Fitting a minibinder to ubiquitin-related modifier 1

The site on the ubiquitin-related modifier 1 homolog from Parachela poses a mixed chemical problem. Its strands expose hydrophobic side chains, bordered by acidic and basic groups, so a binder has to cover a greasy patch while accommodating both kinds of charge.

Target sequence: MPPRDIRVEFAGGVELLFDNQKQLDIPISKFHDPSHPAKENLTYTVRDLLQLLKDRYLKQRLELFLQGDNVKPGILVVINDCDWELMGGPDYELEPGDRVVFISTLHGG

Starting binder, 86 residues: MRRRKRLTLRNLVAFIKRILSAFGLGPELAEFERLMPEAGVSARNAYRFFRRVVPKLRQDPDRHDAVDEIEEIIESAFRRARRNAR

Structure prediction before any mutation:
Amino acid sequence: MPPRDIRVEFAGGVELLFDNQKQLDIPISKFHDPSHPAKENLTYTVRDLLQLLKDRYLKQRLELFLQGDNVKPGILVVINDCDWELMGGPDYELEPGDRVVFISTLHGG
Amino acid sequence: MRRRKRLTLRNLVAFIKRILSAFGLGPELAEFERLMPEAGVSARNAYRFFRRVVPKLRQDPDRHDAVDEIEEIIESAFRRARRNAR
């Protein structure tokens, strides 16, 4: 009953890259490597979330979402209503129930 | 977790600056930085500034969805900053 998923939200057109889904609820188990099940107790970061989104959820146009292993400039990242830069950015350690929002502010994206 | 009122006010101010920059509102960003010195900054004054620029954020209809989400986040950040300033 308590939320154990990571809530991911997309706005400003980012959702177009994810089959028009404005919200994903991602259980922590989704981060586990199925070839190494004994690793399910590792802490995961927003960087891990970006990789998961790229590998399992992104449908097209990776270059509009990521630049290298980070978000593309012009995408705002908000963790629990706080700008992620104040939370450690990609190194923020996710907790169950966290809400991570990606908002594109770019024209012509 | 740090629950200092400077963190919540810093979040509100930093996010407003990021929004103004991302939307290409350079003159408004410069004005915001001039009006929001670190000493004496209040959540109410930062929020009031944000409310004045919302119409400019909404000039492009293609950005209305982004602005809707931004406003929700700003409202939440403002509410938290006010509560922690008591």

The binder presents helices 1 and 4 to the site. All structures and binding changes here are computed, and none has been checked by measurement. Each mutant is built on the current lead, initially the starting design, and compared with it. Swaps are always in the binder, and target residues are labelled as such.

The first mutant combines F to H at position 15, R to F at 18, D to Q at 65 and I to V at 73. F15 and I73 rest on target V78, R18 forms a salt bridge with target D83, and D65 hydrogen-bonds to the backbone of target G12. Predicted affinity falls sharply. No reliable pose emerges, perhaps because hydrophobic and polar contacts are disturbed together.

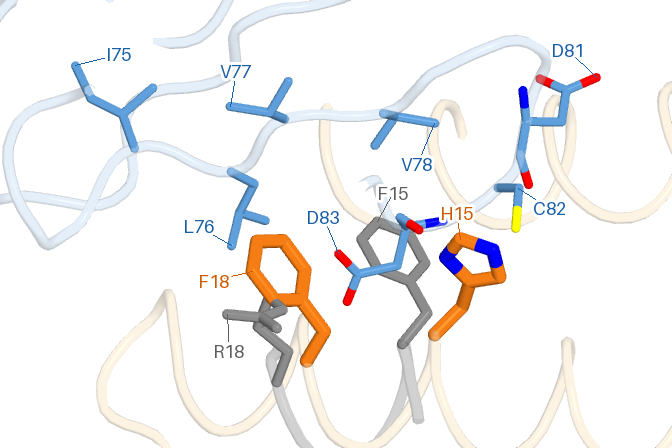
R to F at 18 and F to H at 15, overlaid on the earlier pose near target L76, V78 and D83, with old side chains gray, new ones orange and target residues blue. These views use one predicted model apiece and draw its polar contacts as dashes; the text goes by what most predictions agree on, which may be fewer bonds.

Next come N to W at position 11, R to L at 18 and A to N at 77. N11 hydrogen-bonds to the backbone of target D81 and D83, R18 lies across target L76, D83 and E85, and A77 has no steady partner. This is a much poorer predicted binder. Its placement is uncertain, though leucine clearly cannot supply arginine's salt bridge.

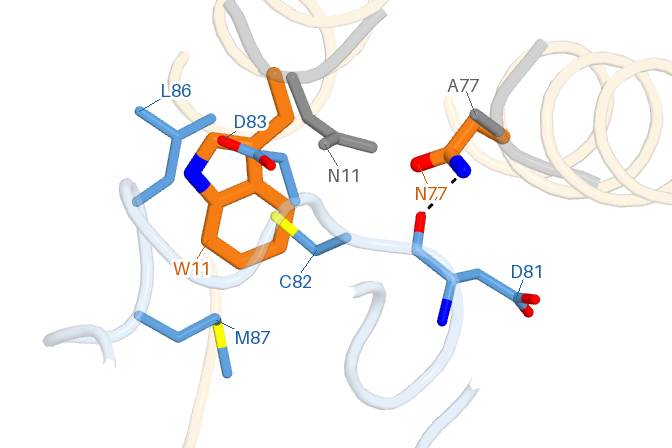
N to W at 11 and A to N at 77, with target D81, C82, D83 and L86.

The third mutant has R to Q at position 18, F to A at 23, E to R at 69 and I to N at 73. Besides R18's salt bridge, this involves F23 on target T105, I73 on target V78, and E69, which pairs with target R99 but sits near target E9. Predicted binding is far weaker. There is no dependable pose to inspect; lost hydrophobic surface is one plausible cause.

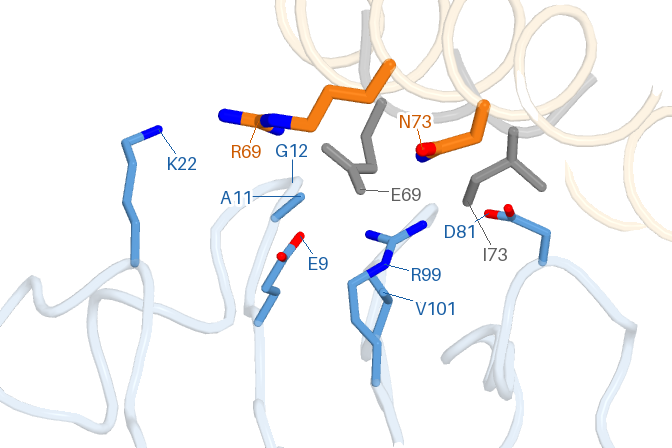
E to R at 69 and I to N at 73, overlaid on the earlier pose near target E9, D81, R99 and V101.

Another set is R to S at position 18, F to W at 23, A to D at 66 and E to D at 69. R18 and F23 meet target D83 and T105, A66 grazes target G12, I103 and S104, and E69 lies over target A11, V101 and I103. The set is computed to be strongly unfavorable. The complex is unresolved, but short carboxylates may suit this hydrophobic patch poorly.

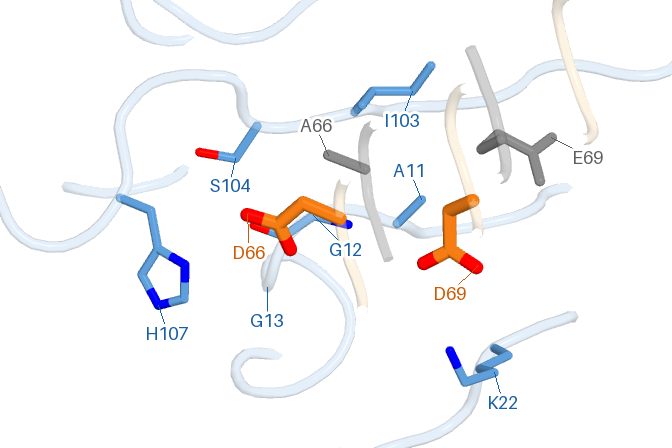
E to D at 69 and A to D at 66, with target A11, G12, I103 and S104.

Mutant five carries R to H at position 18, F to Q at 23, R to H at 63 and S to N at 76. R18 pairs with target D83, F23 and R63 both contact target T105, and S76 hydrogen-bonds to target D81. Predicted affinity falls steeply. Without a trustworthy pose, no single swap can be blamed.

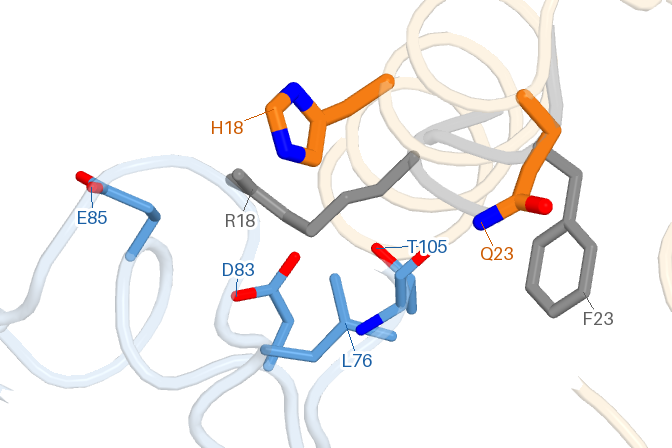
R to H at 18 and F to Q at 23, overlaid on the earlier pose near target L76, D83 and T105.

The sixth combines A to R at position 14, F to L at 23 and E to D at 69. A14 brushes target D83 and L86, F23 leans on target T105, and E69 reaches target R99. It is predicted to bind far more weakly. Again no pose is settled, this time with R18 intact, so losing that arginine cannot explain every setback.

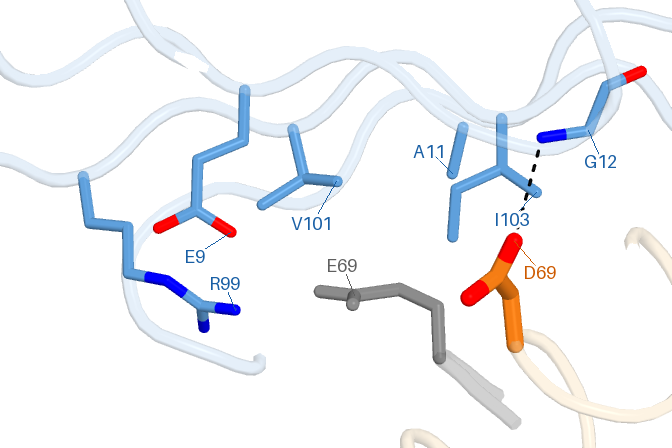
E to D at 69, with target E9, A11, R99, V101 and I103.

Next are D to L at position 62, R to N at 63 and E to K at 69. D62 has no steady contact, R63 bonds to the backbone of target T105 and touches target H107, and E69 sits between target E9 and R99. Predicted affinity rises greatly, and all three swaps enter the current lead. L62 settles against target H107, which N63 only grazes. K69 forms a salt bridge with target E9 while still covering target A11, V101 and I103. It is now near a like charge, target R99, but binder E72 takes over that pairing. This rearrangement of charges plausibly helps, although no swap is tested alone.

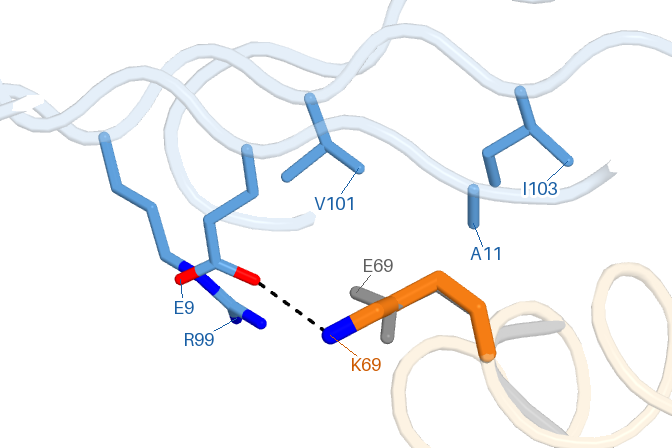
E to K at 69, with target E9, A11, R99, V101 and I103.

Mutant eight has N to E at position 11, F to L at 15, A to G at 22 and I to L at 70. N11 bonds to the target backbone at D81 and D83, F15 covers target L76 and V78, A22 touches target T105, and I70 meets target L76 and I103. Predicted binding is stronger, and the current lead takes all four swaps. E11 loses the hydrogen bonds but stays on target C82 and L86, L15 makes only light contact, and L70 keeps both partners. G22 gains a backbone hydrogen bond to target T105, while binder A14 and I73 now reach target L86 and V101 respectively. Slightly different seating of the helices may outweigh the losses.

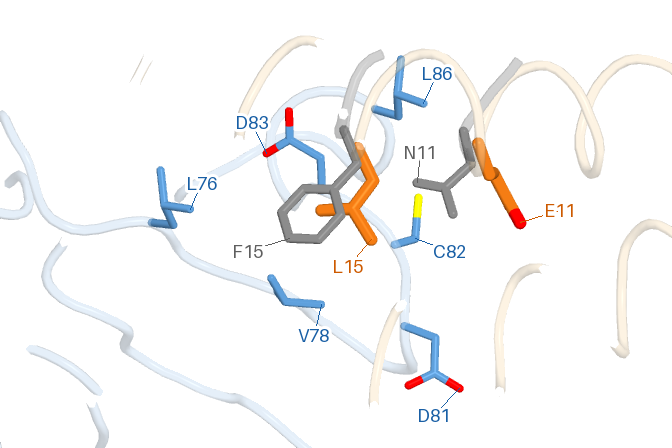
N to E at 11 and F to L at 15, with target L76, V78, D81, D83 and L86.

Then come A to V at position 14, I to T at 19 and N to E at 45. A14 rests on target L86, I19 skims target L76, and N45 in helix 3 has no steady contact. Predicted affinity is essentially unchanged, so the current lead stays. V14 adds contact with target D83, while T19 and E45 remain as uninvolved as their predecessors, suggesting tolerant positions.

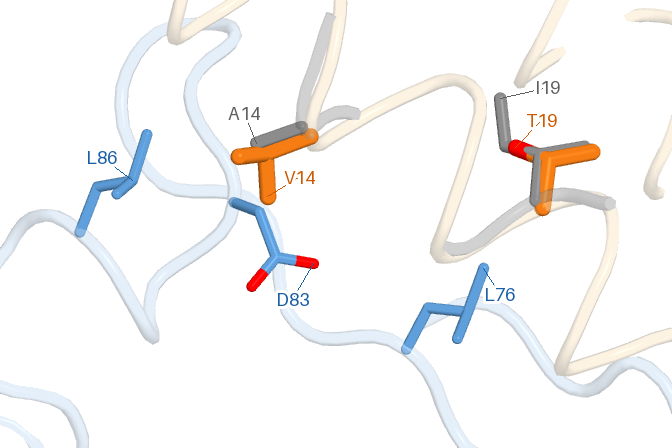
A to V at 14 and I to T at 19, with target L76, D83 and L86.

The tenth mutant joins A to R at position 14, R to V at 18, N to S at 63 and E to T at 72. A14 touches target L86, R18 and E72 pair with target D83 and R99, and N63 now hydrogen-bonds to target H107. It is a poorer predicted binder. S63 keeps the hydrogen bond and V18 the packing, but T72 loses contact. R14 takes over the salt bridge to target D83, which may only partly replace the one from position 18.

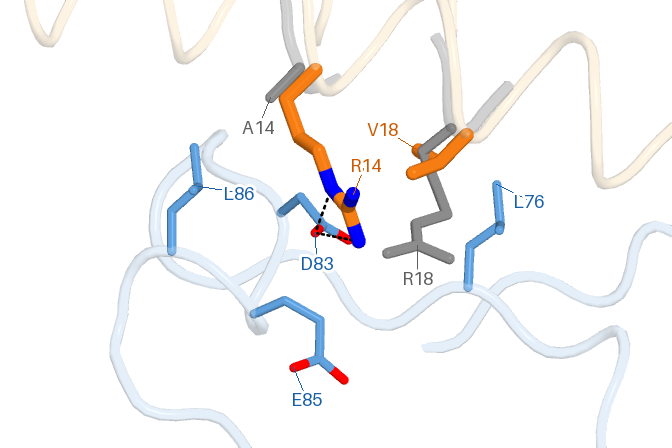
R to V at 18 and A to R at 14, with target L76, D83, E85 and L86.

Next, K to E at position 17 accompanies G to A at 22, L to E at 62 and S to R at 76. K17 has no steady partner, G22 bonds to target T105, L62 rests on target H107, and S76 bonds to target D81. Predicted binding holds level, and nothing is carried forward. A22 packs against target L76 and T105, E62 largely releases target H107, and R76 pairs with target D81 as binder E72 loses its salt bridge. Gains and losses may cancel.

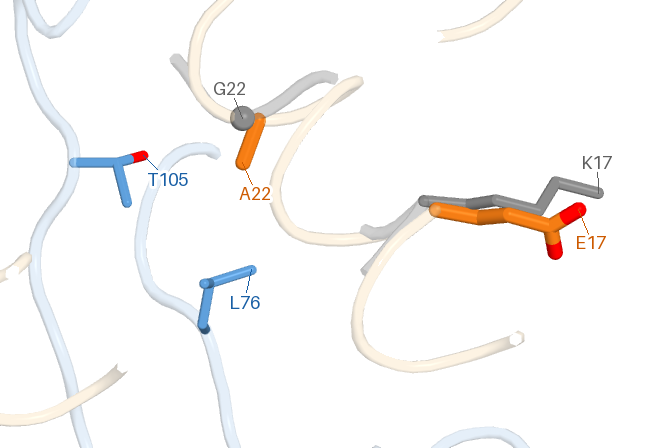
G to A at 22 and K to E at 17, with target L76 and T105.

Mutant twelve makes F to M at position 23, L to V at 62 and K to R at 69. The old residues contact target T105, H107 and E9 respectively. The combination is computed to be highly unfavorable. M23 keeps its contact and adds a backbone hydrogen bond to target H107, V62 loses touch, and R69 retains lysine's partners. Binder L70 leaves target L76, and E72 leaves target R99. Arginine's bulkier tip may shift helix 4, so positive charge alone may not suffice at 69.

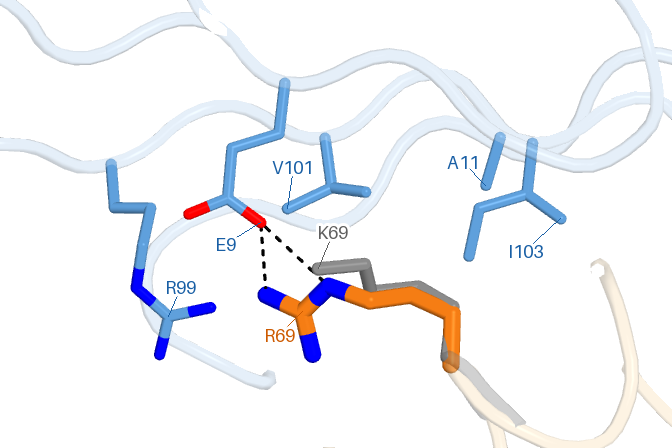
K to R at 69, with target E9, A11, R99, V101 and I103.

The thirteenth has R to F at position 18, L to E at 70 and R to V at 80. R18 pairs with target D83, L70 covers target L76 and I103, and R80 bonds to the backbone of target N80. Predicted affinity falls a long way. No credible pose remains; removing a salt bridge while putting a carboxylate against hydrophobic residues is likely costly.

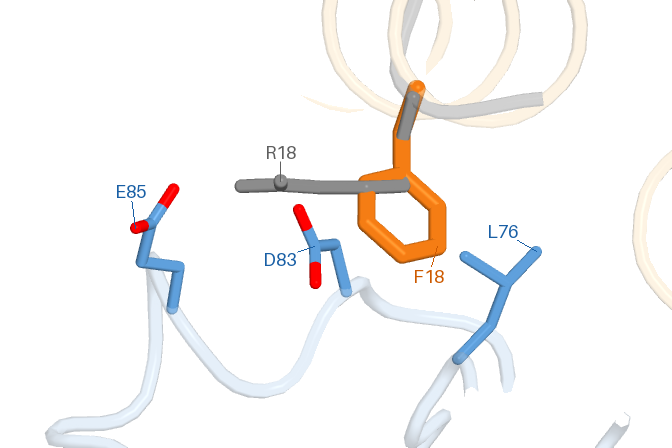
R to F at 18, overlaid on the earlier pose near target L76, D83 and E85.

Another mutant tries E to N at position 11, L to A at 62 and E to K at 72. E11 touches target C82 and L86, L62 touches target H107, and E72 pairs with target R99. It is about as good a predicted binder, and the current lead is kept. N11 regains its hydrogen bonds to the target backbone, A62 still reaches target H107, and K72 finds no partner. The salt bridge to target R99 therefore seems dispensable, at least alongside these swaps.

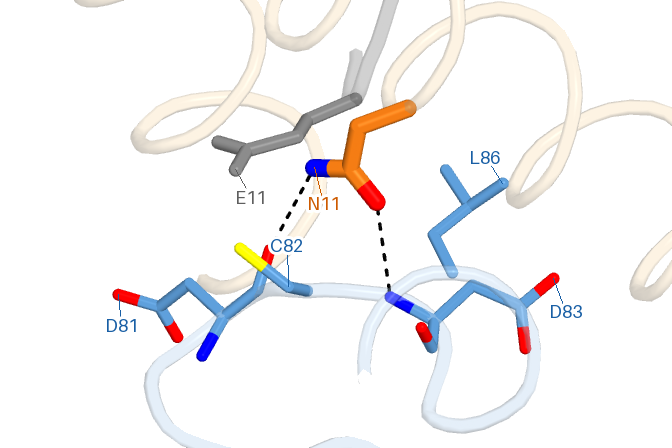
E to N at 11, with target D81, C82, D83 and L86.

Mutant fifteen brings R to W at position 10, D to S at 60, A to L at 66 and S to K at 76. R10 grazes target L86, D60 in a loop bonds to target H107, A66 sits lightly by target G12, and S76 bonds to target D81. Predicted binding is much weaker. W10 and S60 make no steady contact, and K76 touches target D81 without the hydrogen bond. L66 presses on target A11 and G12, while binder D65 loses its bond to target G12 and K69 leaves target V101. The larger leucine may wedge the helix away.

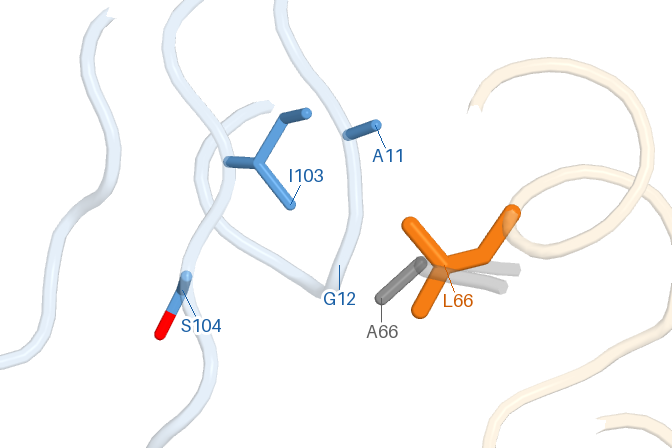
A to L at 66, with target A11, G12, I103 and S104.

Then come E to R at position 11, D to L at 65 and E to Y at 72. E11 lies on target C82 and L86, D65 bonds to target G12 and pairs with target K22, and E72 pairs with target R99. This mutant is predicted to bind much more weakly. R11 keeps only target C82, L65 and Y72 make glancing contacts, and binder L70 slips off target L76. Losing the polar anchor at 65 is a plausible contributor.

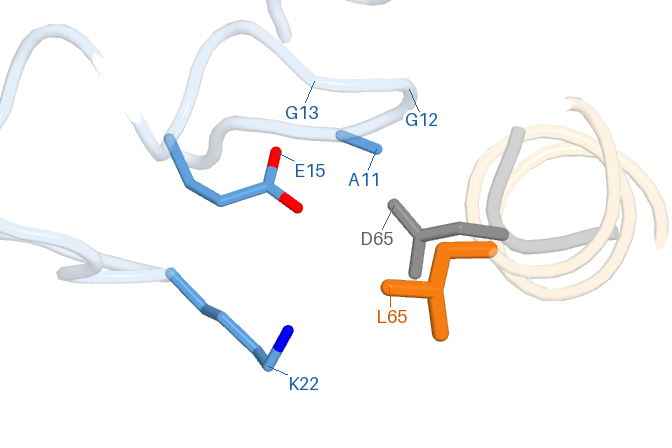
D to L at 65, with target A11, G12, E15 and K22.

The best design overall is mutant eight, which includes the swaps of mutant seven. It has a confidently modelled interface and is a far better predicted binder than the start.

Final sequence: MRRRKRLTLRELVALIKRILSGFGLGPELAEFERLMPEAGVSARNAYRFFRRVVPKLRQDPLNHDAVDKLEEIIESAFRRARRNAR

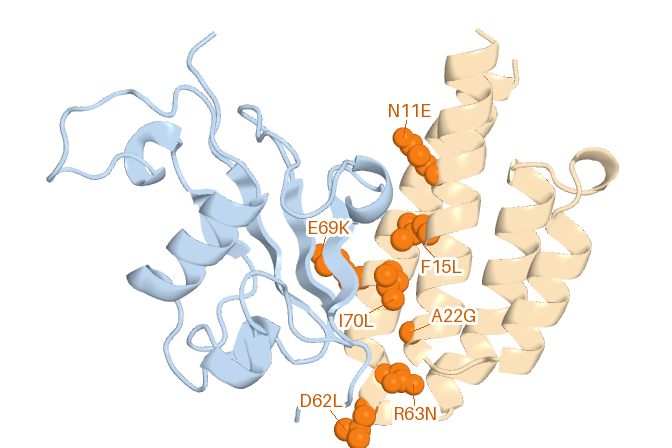
The whole final complex, with the target pale blue, the binder pale orange and side chains that differ from the start as orange spheres.

The predictions favor a hydrophobic center on helix 4, with binder L70 and I73 covering target L76, V78, V101 and I103. Beside it they favor lysine at 69, whose chain crosses the patch and whose charge meets target E9. Around the edges they favor arginine at 18 for target D83, phenylalanine at 23 against target T105, aspartate at 65 for target G12 and K22, and a small residue at 66. Hydrogen bonds from binder D60 and N63 to target H107, and from S76 to target D81, complete the rim, while positions 17, 19 and 45 appear tolerant.

The predictions disfavor polar or charged replacements at 70 and 73, bulk at 66, aspartate or arginine at 69, and replacing R18, F23 or D65. Because every mutant changes several residues, these preferences are inferred from combinations.